# Reshaping an antibody interface against a Cellulomonas helix-turn-helix protein

The target is a helix-turn-helix domain-containing protein from Cellulomonas, or possibly one domain of it, and the binder is an antibody Fv.

Target sequence: MNHYASPAGGDKSPQPLISGLEPLLSIETLAEYVGVPVVTIYRWRTEGKGPCATRIGRHLKFALSDVQAWLGTVREAAPGVERAGE

Starting antibody: VH: EVQLVESGPALVKPTQTLTLTCSFSGFSLSAARVILSWIRQPPGKALEWLALISSRGSFEYITYSSSLKTRLTISKDTSKSQVVLTMTNMDPVDTATYYCARELSIPDTESSYFDLWGRGTLVTVSS VL: QPVLTQPPSASGTPGQRVTISCSGSSSNIGRYLVSWYQQVPGTAPKLLIYGDDERHSGVPDRFSGSKSATSASLAISGLQSEDEADYYCAAGDSSLDDDEVFGGGTKLTVL

Modelled complex:
């Protein structure tokens, strides 16, 4: 049986690991997050879709803020909200 | 006109350090999707990629062949349009023609291709 | 041994169609786009095909590239004597920290 000690009084609460520097996701990590194959993300980009990327050498890296901005563009409004421009 | 020219010693003794220079003109390393790579070819054998450098503004990105990375250093000479490759501890098996090549990233992908090659320079490693 | 496998030789007569295969794996051809290079003996390689099937500027349309799963193919139709050269495929490889890898090369002889 594992012993568990309560972190009383001398333990720090969990802190954000972000120190003001935004994480850059690999395309593999982005693919895992959104639940699609890597090749689907490449296809989105050739169609002018998907999150913006930063090219580092041969690699595409994705800033978390760009992923979040993109998610906003594919977000559907809450149920019962009238759509603009039909 | 776009050009790439390799220069360096034709003969190197085992254990010595090889220094090769690629002089390029007609394009900028800071241009979008442009990469400069070194590739070698032992006589009668296949091509082997060695290292790349890309540069945007003051940011440089460098990678090395997984099998040779402890022996390789690539740098840009900021005073010239030149890229320098250094390879330590040369051995007779490193005898090859060494090429510098312009590499272009394919838009929207993580793939690339070598659209322009220098003539290559033969380096013989012999005692 | 090269990461990408090509037949060491191929041959054809003028006017024929020849194909050169390039066999890889899910970490290379299955993940990255393929390029093809022609090397005339004593000269530097020249780009023929990039992006699996896109011809480089100035390459005749009798050269074509294709890919299926983890294998790529270069086809040369209307074979000409000047096509006698070594041919190399290339792709990235994620198992090698995205190194670019080349096939072992195919020596094409025009009979």
């Amino acid at each position: 049986m594992n012993h568990y000690a309560s972190p009383a009084g001398g333990d720090k609460s969990p802190q954000p690991l972000i120190s003001g520097l935004e994480p850059l996701l690999s395309i593999e990590t982005l693919a895992e997050y959104v639940g699609v194959p890597v090749v689907t993300i490449y296809r989105w980009r050739t169609e002018g879709k998907g999150p913006c990327a930063t090219r580092i050498g041969r690699h595409l890296k994705f800033a978390l803020s760009d992923v979040q901005a993109w998610l906003g563009t594919v977000r559907e409004a809450a149920p019962g909200v009238e759509r603009a421009g039909e | 006109e776009v050009q790439l020219v390799e220069s360096g010693p034709a003969l190197v003794k085992p254990t010595q350090t090889l220094t090769l220079t690629c002089s390029f003109s007609g394009f900028s390393l800071s241009a979008a999707r442009v990469i400069l790579s070194w590739i070698r070819q032992p006589p009668g054998k296949a091509l082997e990629w060695l290292a790349l450098i890309s540069s945007r503004g003051s940011f440089e990105y460098i990678t090395y062949s997984s099998s040779l990375k402890t022996r390789l250093t690539i740098s840009k000479d900021t005073s010239k349009s030149q890229v320098v490759l250094t390879m330590t501890n040369m051995d007779p098996v490193d005898t090859a023609t060494y090429y510098c090549a312009r590499e272009l990233s394919i838009p929207d992908t993580e793939s690339s291709y070598f659209d322009l090659w220098g003539r290559g320079t033969l380096v013989t490693v012999s005692s | 041994q090269p990461v990408l496998t090509q037949p060491p030789s191929a041959s054809g007569t003028p006017g024929q169609r020849v194909t050169i295969s390039c066999s890889g794996s899910s970490s290379n051809i299955g993940r990255y786009l393929v390029s093809w290079y022609q090397q005339v003996p004593g000269t530097a390689p020249k780009l023929l095909i990039y992006g699996d099937d896109e011809r480089h500027s100035g390459v005749p349309d009798r050269f074509s590239g294709s890919k299926s799963a983890t294998s790529a193919s270069l086809a040369i139709s209307g074979l000409q004597s000047e096509d006698e050269a070594d041919y190399y495929c290339a792709a990235g490889d994620s198992s090698l920290d995205d190194d670019e890898v080349f096939g072992g090369g195919t020596k094409l002889t025009v009979l």

The target site includes helical residues Ile27, Glu28, Val38, Tyr42, Arg45 and Thr46, strand residues Arg55, Ile56, His59 and Leu60, and loop residues Gly57 and Arg58. Numbering runs sequentially along each chain.

Every structure and every shift in binding described here comes from computation, and none has been checked by experiment. Each mutant is built from and compared with the reference, the best design so far.

## 1. Heavy-chain E110S

Glu110, in CDR-H3, rests against target Tyr42, His59 and Leu60, hydrogen-bonding to Tyr42, His59 and the Leu60 backbone. Serine brings a large predicted loss. No reliable bound structure emerges, but serine is probably too short to reach these partners.

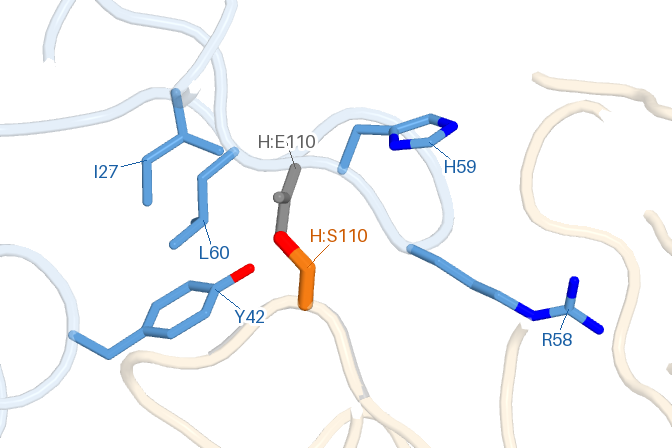
Heavy-chain E110S is laid onto the reference pose, with the old side chain gray, the new one orange, and target residues including Tyr42, His59 and Leu60 blue. The close-ups each come from a single predicted structure, whose polar contacts are dashed; only those that persist from model to model count as bonds in the text.

## 2. Heavy-chain E110M

Methionine now replaces the same hydrogen-bonding glutamate. This mutant scores far below the reference and cannot be placed on the target with confidence. Methionine has the length but lacks the carboxylate, which suggests that reach alone is insufficient.

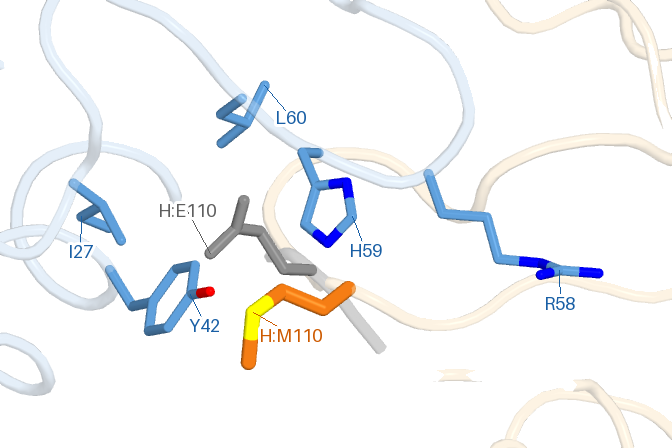
Heavy-chain E110M appears with target Ile27, Tyr42, Arg58, His59 and Leu60.

## 3. Light-chain E100W

Glu100, in CDR-L3, only grazes target Arg58. Tryptophan is expected to reduce affinity.

The new ring hardly reaches Arg58 either. Meanwhile, heavy-chain Trp49 loses contact with that arginine, and heavy-chain Ser105 and Ile106 let go of target Arg55. Added bulk may disturb neighboring loops, and removing an acid may weaken attraction to this basic patch.

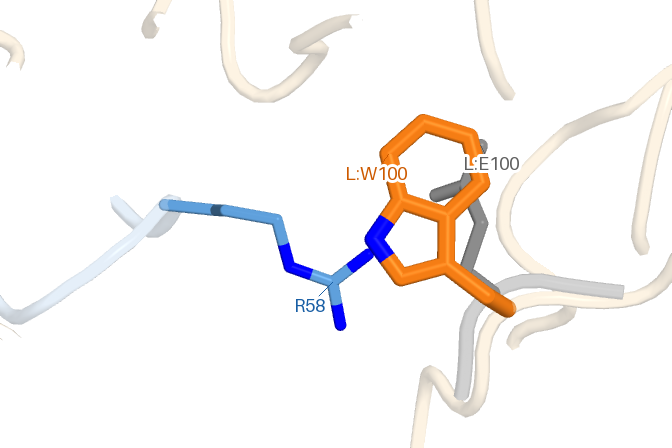
Light-chain E100W is shown near target Arg58, with the old binder laid onto the new pose.

## 4. Heavy-chain D108N

Asp108, in CDR-H3, lies against target Arg45 and forms a salt bridge with it. Asparagine is favored by the calculation, and this mutant becomes the reference.

Asn108 gives up the salt bridge but touches both Arg45 and Thr46 of the target. A neutral amide costs less to withdraw from water than a carboxylate, which, with the wider contact, may outweigh the lost charge pair.

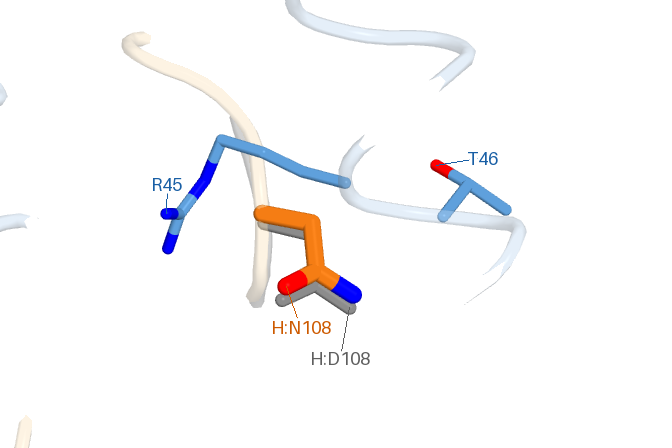
Heavy-chain D108N is shown with target Arg45 and Thr46, the old binder superimposed on the new pose.

## 5. Heavy-chain L52D

Leu52, in CDR-H2, leans on target Arg58. With aspartate here, the antibody is less likely to bind, by the model.

Asp52 forms a salt bridge with Arg58, but the pose shifts. Heavy-chain Arg56 approaches the like-charged target Arg55, heavy-chain Trp49 and Ser105 lose their packing, and light-chain Asp98 loses its backbone hydrogen bond to target Arg58. The new bridge apparently fails to repay these costs.

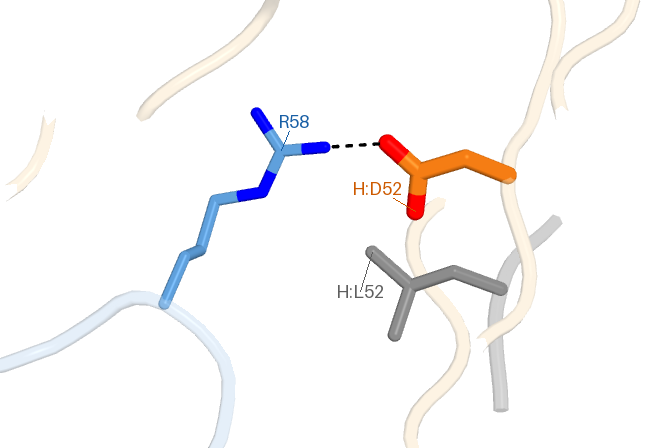
Heavy-chain L52D is drawn beside target Arg58.

## 6. Heavy-chain F59A

Phe59, also in CDR-H2, sits against target Ile56. The alanine mutant scores about level with the reference, which stays in place. Ala59 makes no lasting target contact, so the ring seems to contribute little overall.

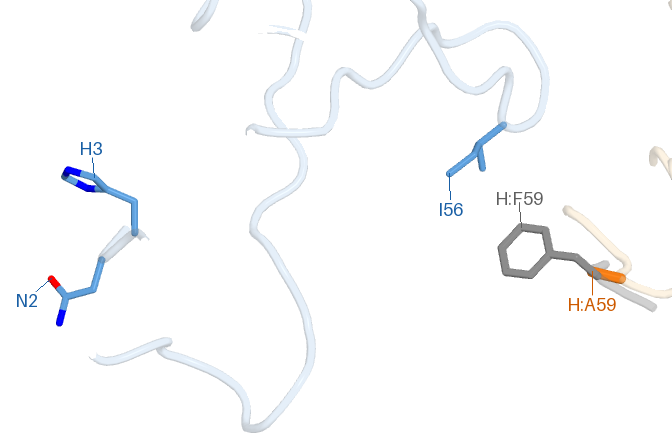
Heavy-chain F59A appears with target Asn2, His3 and Ile56.

## 7. Heavy-chain S105L

Ser105, in CDR-H3, contacts target Arg55. Leucine leaves predicted affinity essentially unchanged and is not retained. It reaches both Arg55 and Arg58 of the target, while heavy-chain Trp49 loses contact with Arg58, so gain and loss may cancel.

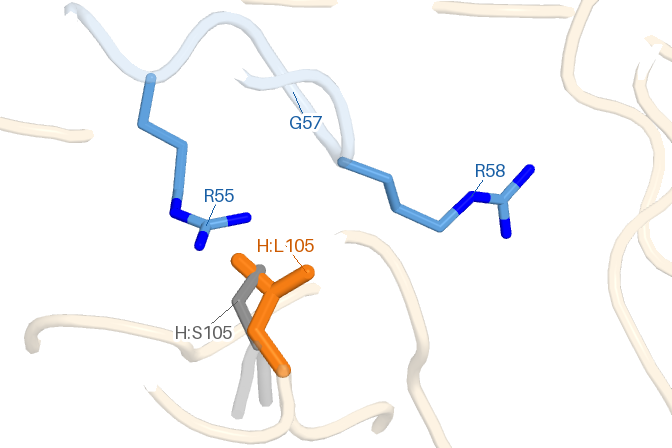
Heavy-chain S105L is shown with target Arg55, Gly57 and Arg58.

## 8. Light-chain G30A

Gly30, in CDR-L1, just brushes target Val39. The calculation has no clear preference between glycine and alanine, so glycine stays. The contact remains marginal, suggesting that this edge of the interface tolerates a methyl group without using it.

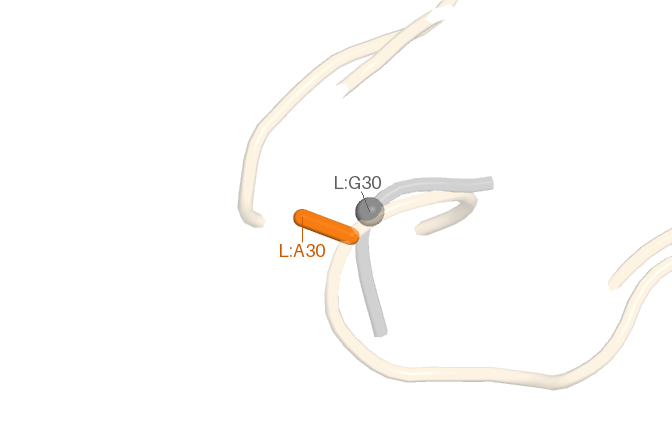
Light-chain G30A is shown with no target residue near enough to draw.

## 9. Heavy-chain N108W

Asn108 lies against target Arg45 and Thr46. Replacing it with tryptophan gives a predicted loss.

Trp108 keeps both contacts and adds a backbone hydrogen bond to Arg45, while light-chain Arg31 gains a hydrogen bond to target Tyr42. These contacts do not explain the outcome.

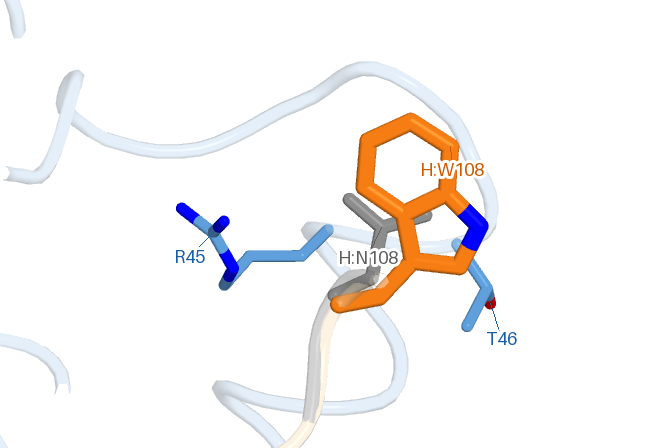
Heavy-chain N108W is drawn alongside target Arg45 and Thr46.

## 10. Heavy-chain I106L

In the current reference, Ile106 of CDR-H3 scarcely meets target Arg55. Its isomer leucine is disfavored by the calculation.

Leu106 makes a backbone hydrogen bond to Arg55, and heavy-chain Thr109 reaches target Tyr42. However, heavy-chain Glu110 loses its hydrogen bond to Tyr42 and nears the acidic target Glu28, while heavy-chain Asn108 leaves target Thr46. Isoleucine may therefore help shape the loop for its neighbors.

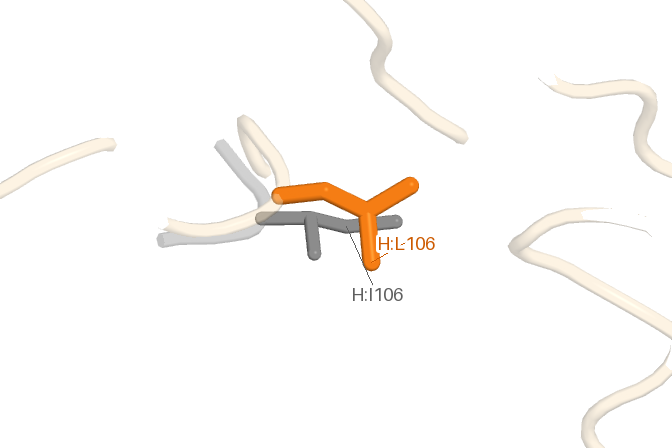
Heavy-chain I106L appears without target residues, none being close enough to draw.

## 11. Heavy-chain E110D

Glu110 now nestles among target Ile27, Tyr42, Arg58, His59 and Leu60, hydrogen-bonding to Tyr42 and the Leu60 backbone. Aspartate is expected to reduce affinity sharply.

Asp110 keeps the Tyr42 bond but loses the Leu60 backbone bond and the Ile27 and Arg58 contacts, and it sits near the like charge of target Glu28. One methylene shorter, it probably puts the carboxylate in a poorer position.

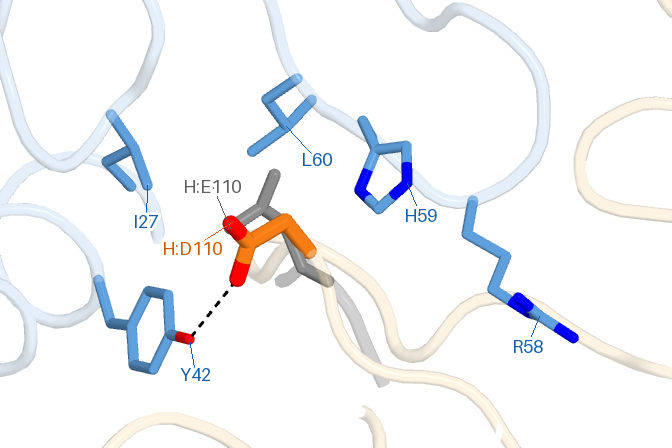
Heavy-chain E110D is shown among target Ile27, Tyr42, Arg58, His59 and Leu60.

## 12. Heavy-chain E110Q

Glutamine matches the length of Glu110, which links target Tyr42 to the Leu60 backbone, but carries no charge. The mutant scores below the reference, though less severely than the aspartate version.

Gln110 retains the Leu60 backbone bond and still touches target His59 and Leu60, but loses Tyr42, Ile27 and Arg58. An amide of the same reach seems to do only part of the job.

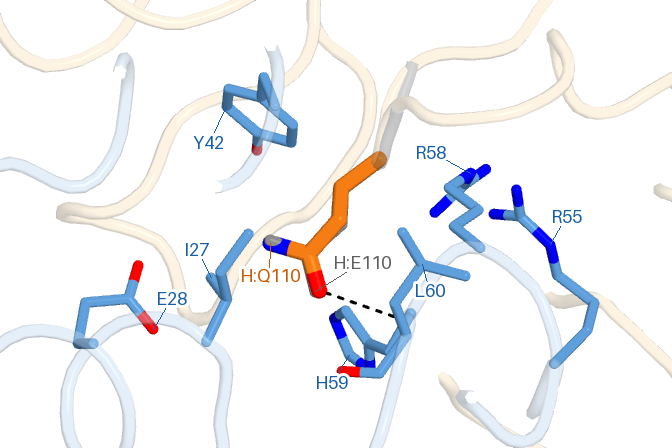
Heavy-chain E110Q appears with target residues including Tyr42, His59 and Leu60, the old binder overlaid on the new pose.

## 13. Heavy-chain E110Y

Tyrosine puts an aromatic ring where Glu110 bonds to target Tyr42 and Leu60. By the model, this mutant is far less likely to bind. Its placement is too uncertain to describe contacts, but a rigid ring plausibly cannot mimic the slender, charged glutamate.

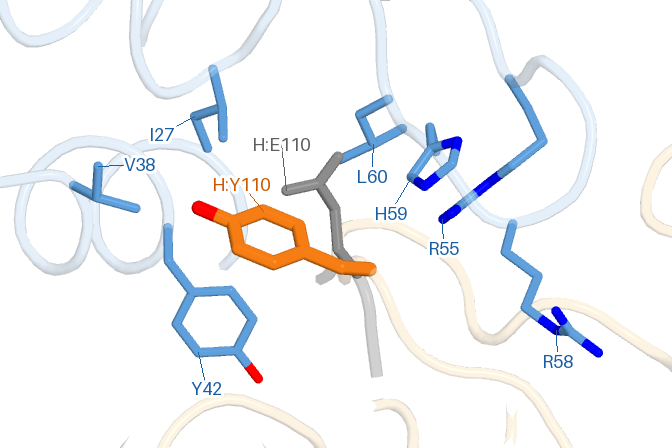
Heavy-chain E110Y is drawn with target residues including Val38, Tyr42, His59 and Leu60.

## 14. Heavy-chain T109L

Thr109, in CDR-H3, makes a backbone hydrogen bond to target Arg55. Leucine is expected to enhance affinity and joins D108N in the reference.

Leu109 preserves that bond and settles against target Tyr42, which also gains a hydrogen bond from light-chain Arg31. The likely benefit is a larger nonpolar side chain covering the aromatic ring while the backbone stays anchored.

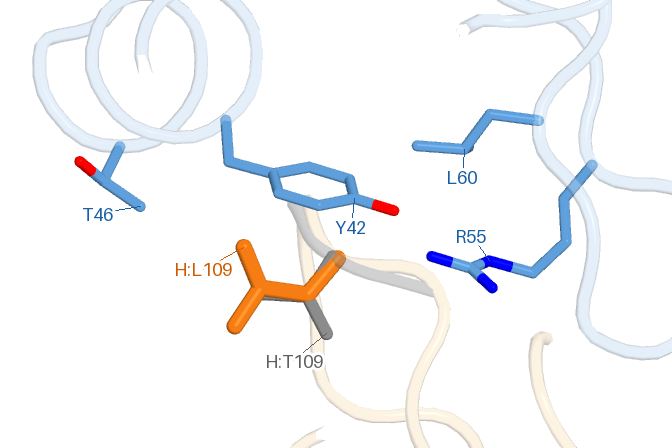
Heavy-chain T109L is shown with target Tyr42, Thr46, Arg55 and Leu60.

## 15. Heavy-chain S105V

In this reference, Ser105 both touches and hydrogen-bonds to target Arg55. Valine yields a predicted gain and is carried forward.

Val105 rests on target Arg58 instead. That arginine loses contact with heavy-chain Ile35 but gains packing from heavy-chain Glu110 and a salt bridge with light-chain Glu100. Compact valine may help seat it among these acids. Leucine gave no predicted gain here, but it was tried before T109L, so shape may not be the only difference.

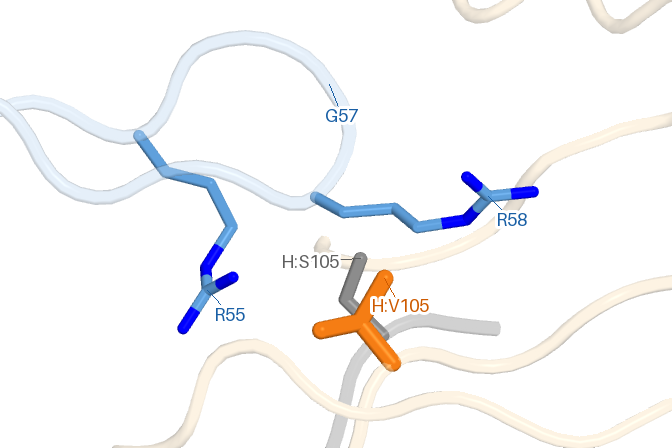
Heavy-chain S105V appears beside target Arg55, Gly57 and Arg58.

## The resulting design and what the target wants

The best design carries heavy-chain D108N, T109L and S105V. It scores far above the starting antibody, although its predicted interface is only moderately confident.

Final antibody: VH: EVQLVESGPALVKPTQTLTLTCSFSGFSLSAARVILSWIRQPPGKALEWLALISSRGSFEYITYSSSLKTRLTISKDTSKSQVVLTMTNMDPVDTATYYCARELVIPNLESSYFDLWGRGTLVTVSS VL: QPVLTQPPSASGTPGQRVTISCSGSSSNIGRYLVSWYQQVPGTAPKLLIYGDDERHSGVPDRFSGSKSATSASLAISGLQSEDEADYYCAAGDSSLDDDEVFGGGTKLTVL

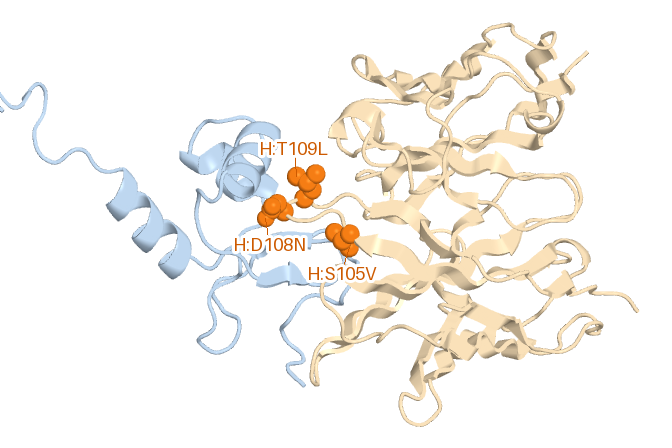
The final complex shows the target in pale blue, the binder in pale orange, and the side chains that differ from the start as orange spheres.

The predictions favor an interface centered on CDR-H3. Heavy-chain position 110 calls for glutamate, whose length and carboxylate appear to suit target Tyr42 and the Leu60 backbone. Nearby, the calculations prefer leucine at 109 against Tyr42, a small neutral asparagine at 108 against target Arg45 and Thr46, valine at 105 against target Arg58, and isoleucine over leucine at 106.

In the final model, heavy-chain Glu103 and light-chain Glu100 form salt bridges with target Arg58. Light-chain Asp98 bonds to target Arg58 and His59, light-chain Arg31 engages target Glu28 and Tyr42, and heavy-chain Tyr61 covers target Ile56 and Gly57. Of these supporting residues, only Glu100 was tested. Heavy-chain Phe59 and light-chain Gly30 each accept alanine with little predicted effect.

The predictions argue against replacing heavy-chain Glu110, placing tryptophan at heavy-chain 108 or light-chain 100, or putting aspartate at heavy-chain 52. They favor modest replacements that improve packing around the existing polar anchors, and a new salt bridge or hydrogen bond does not by itself ensure a predicted gain.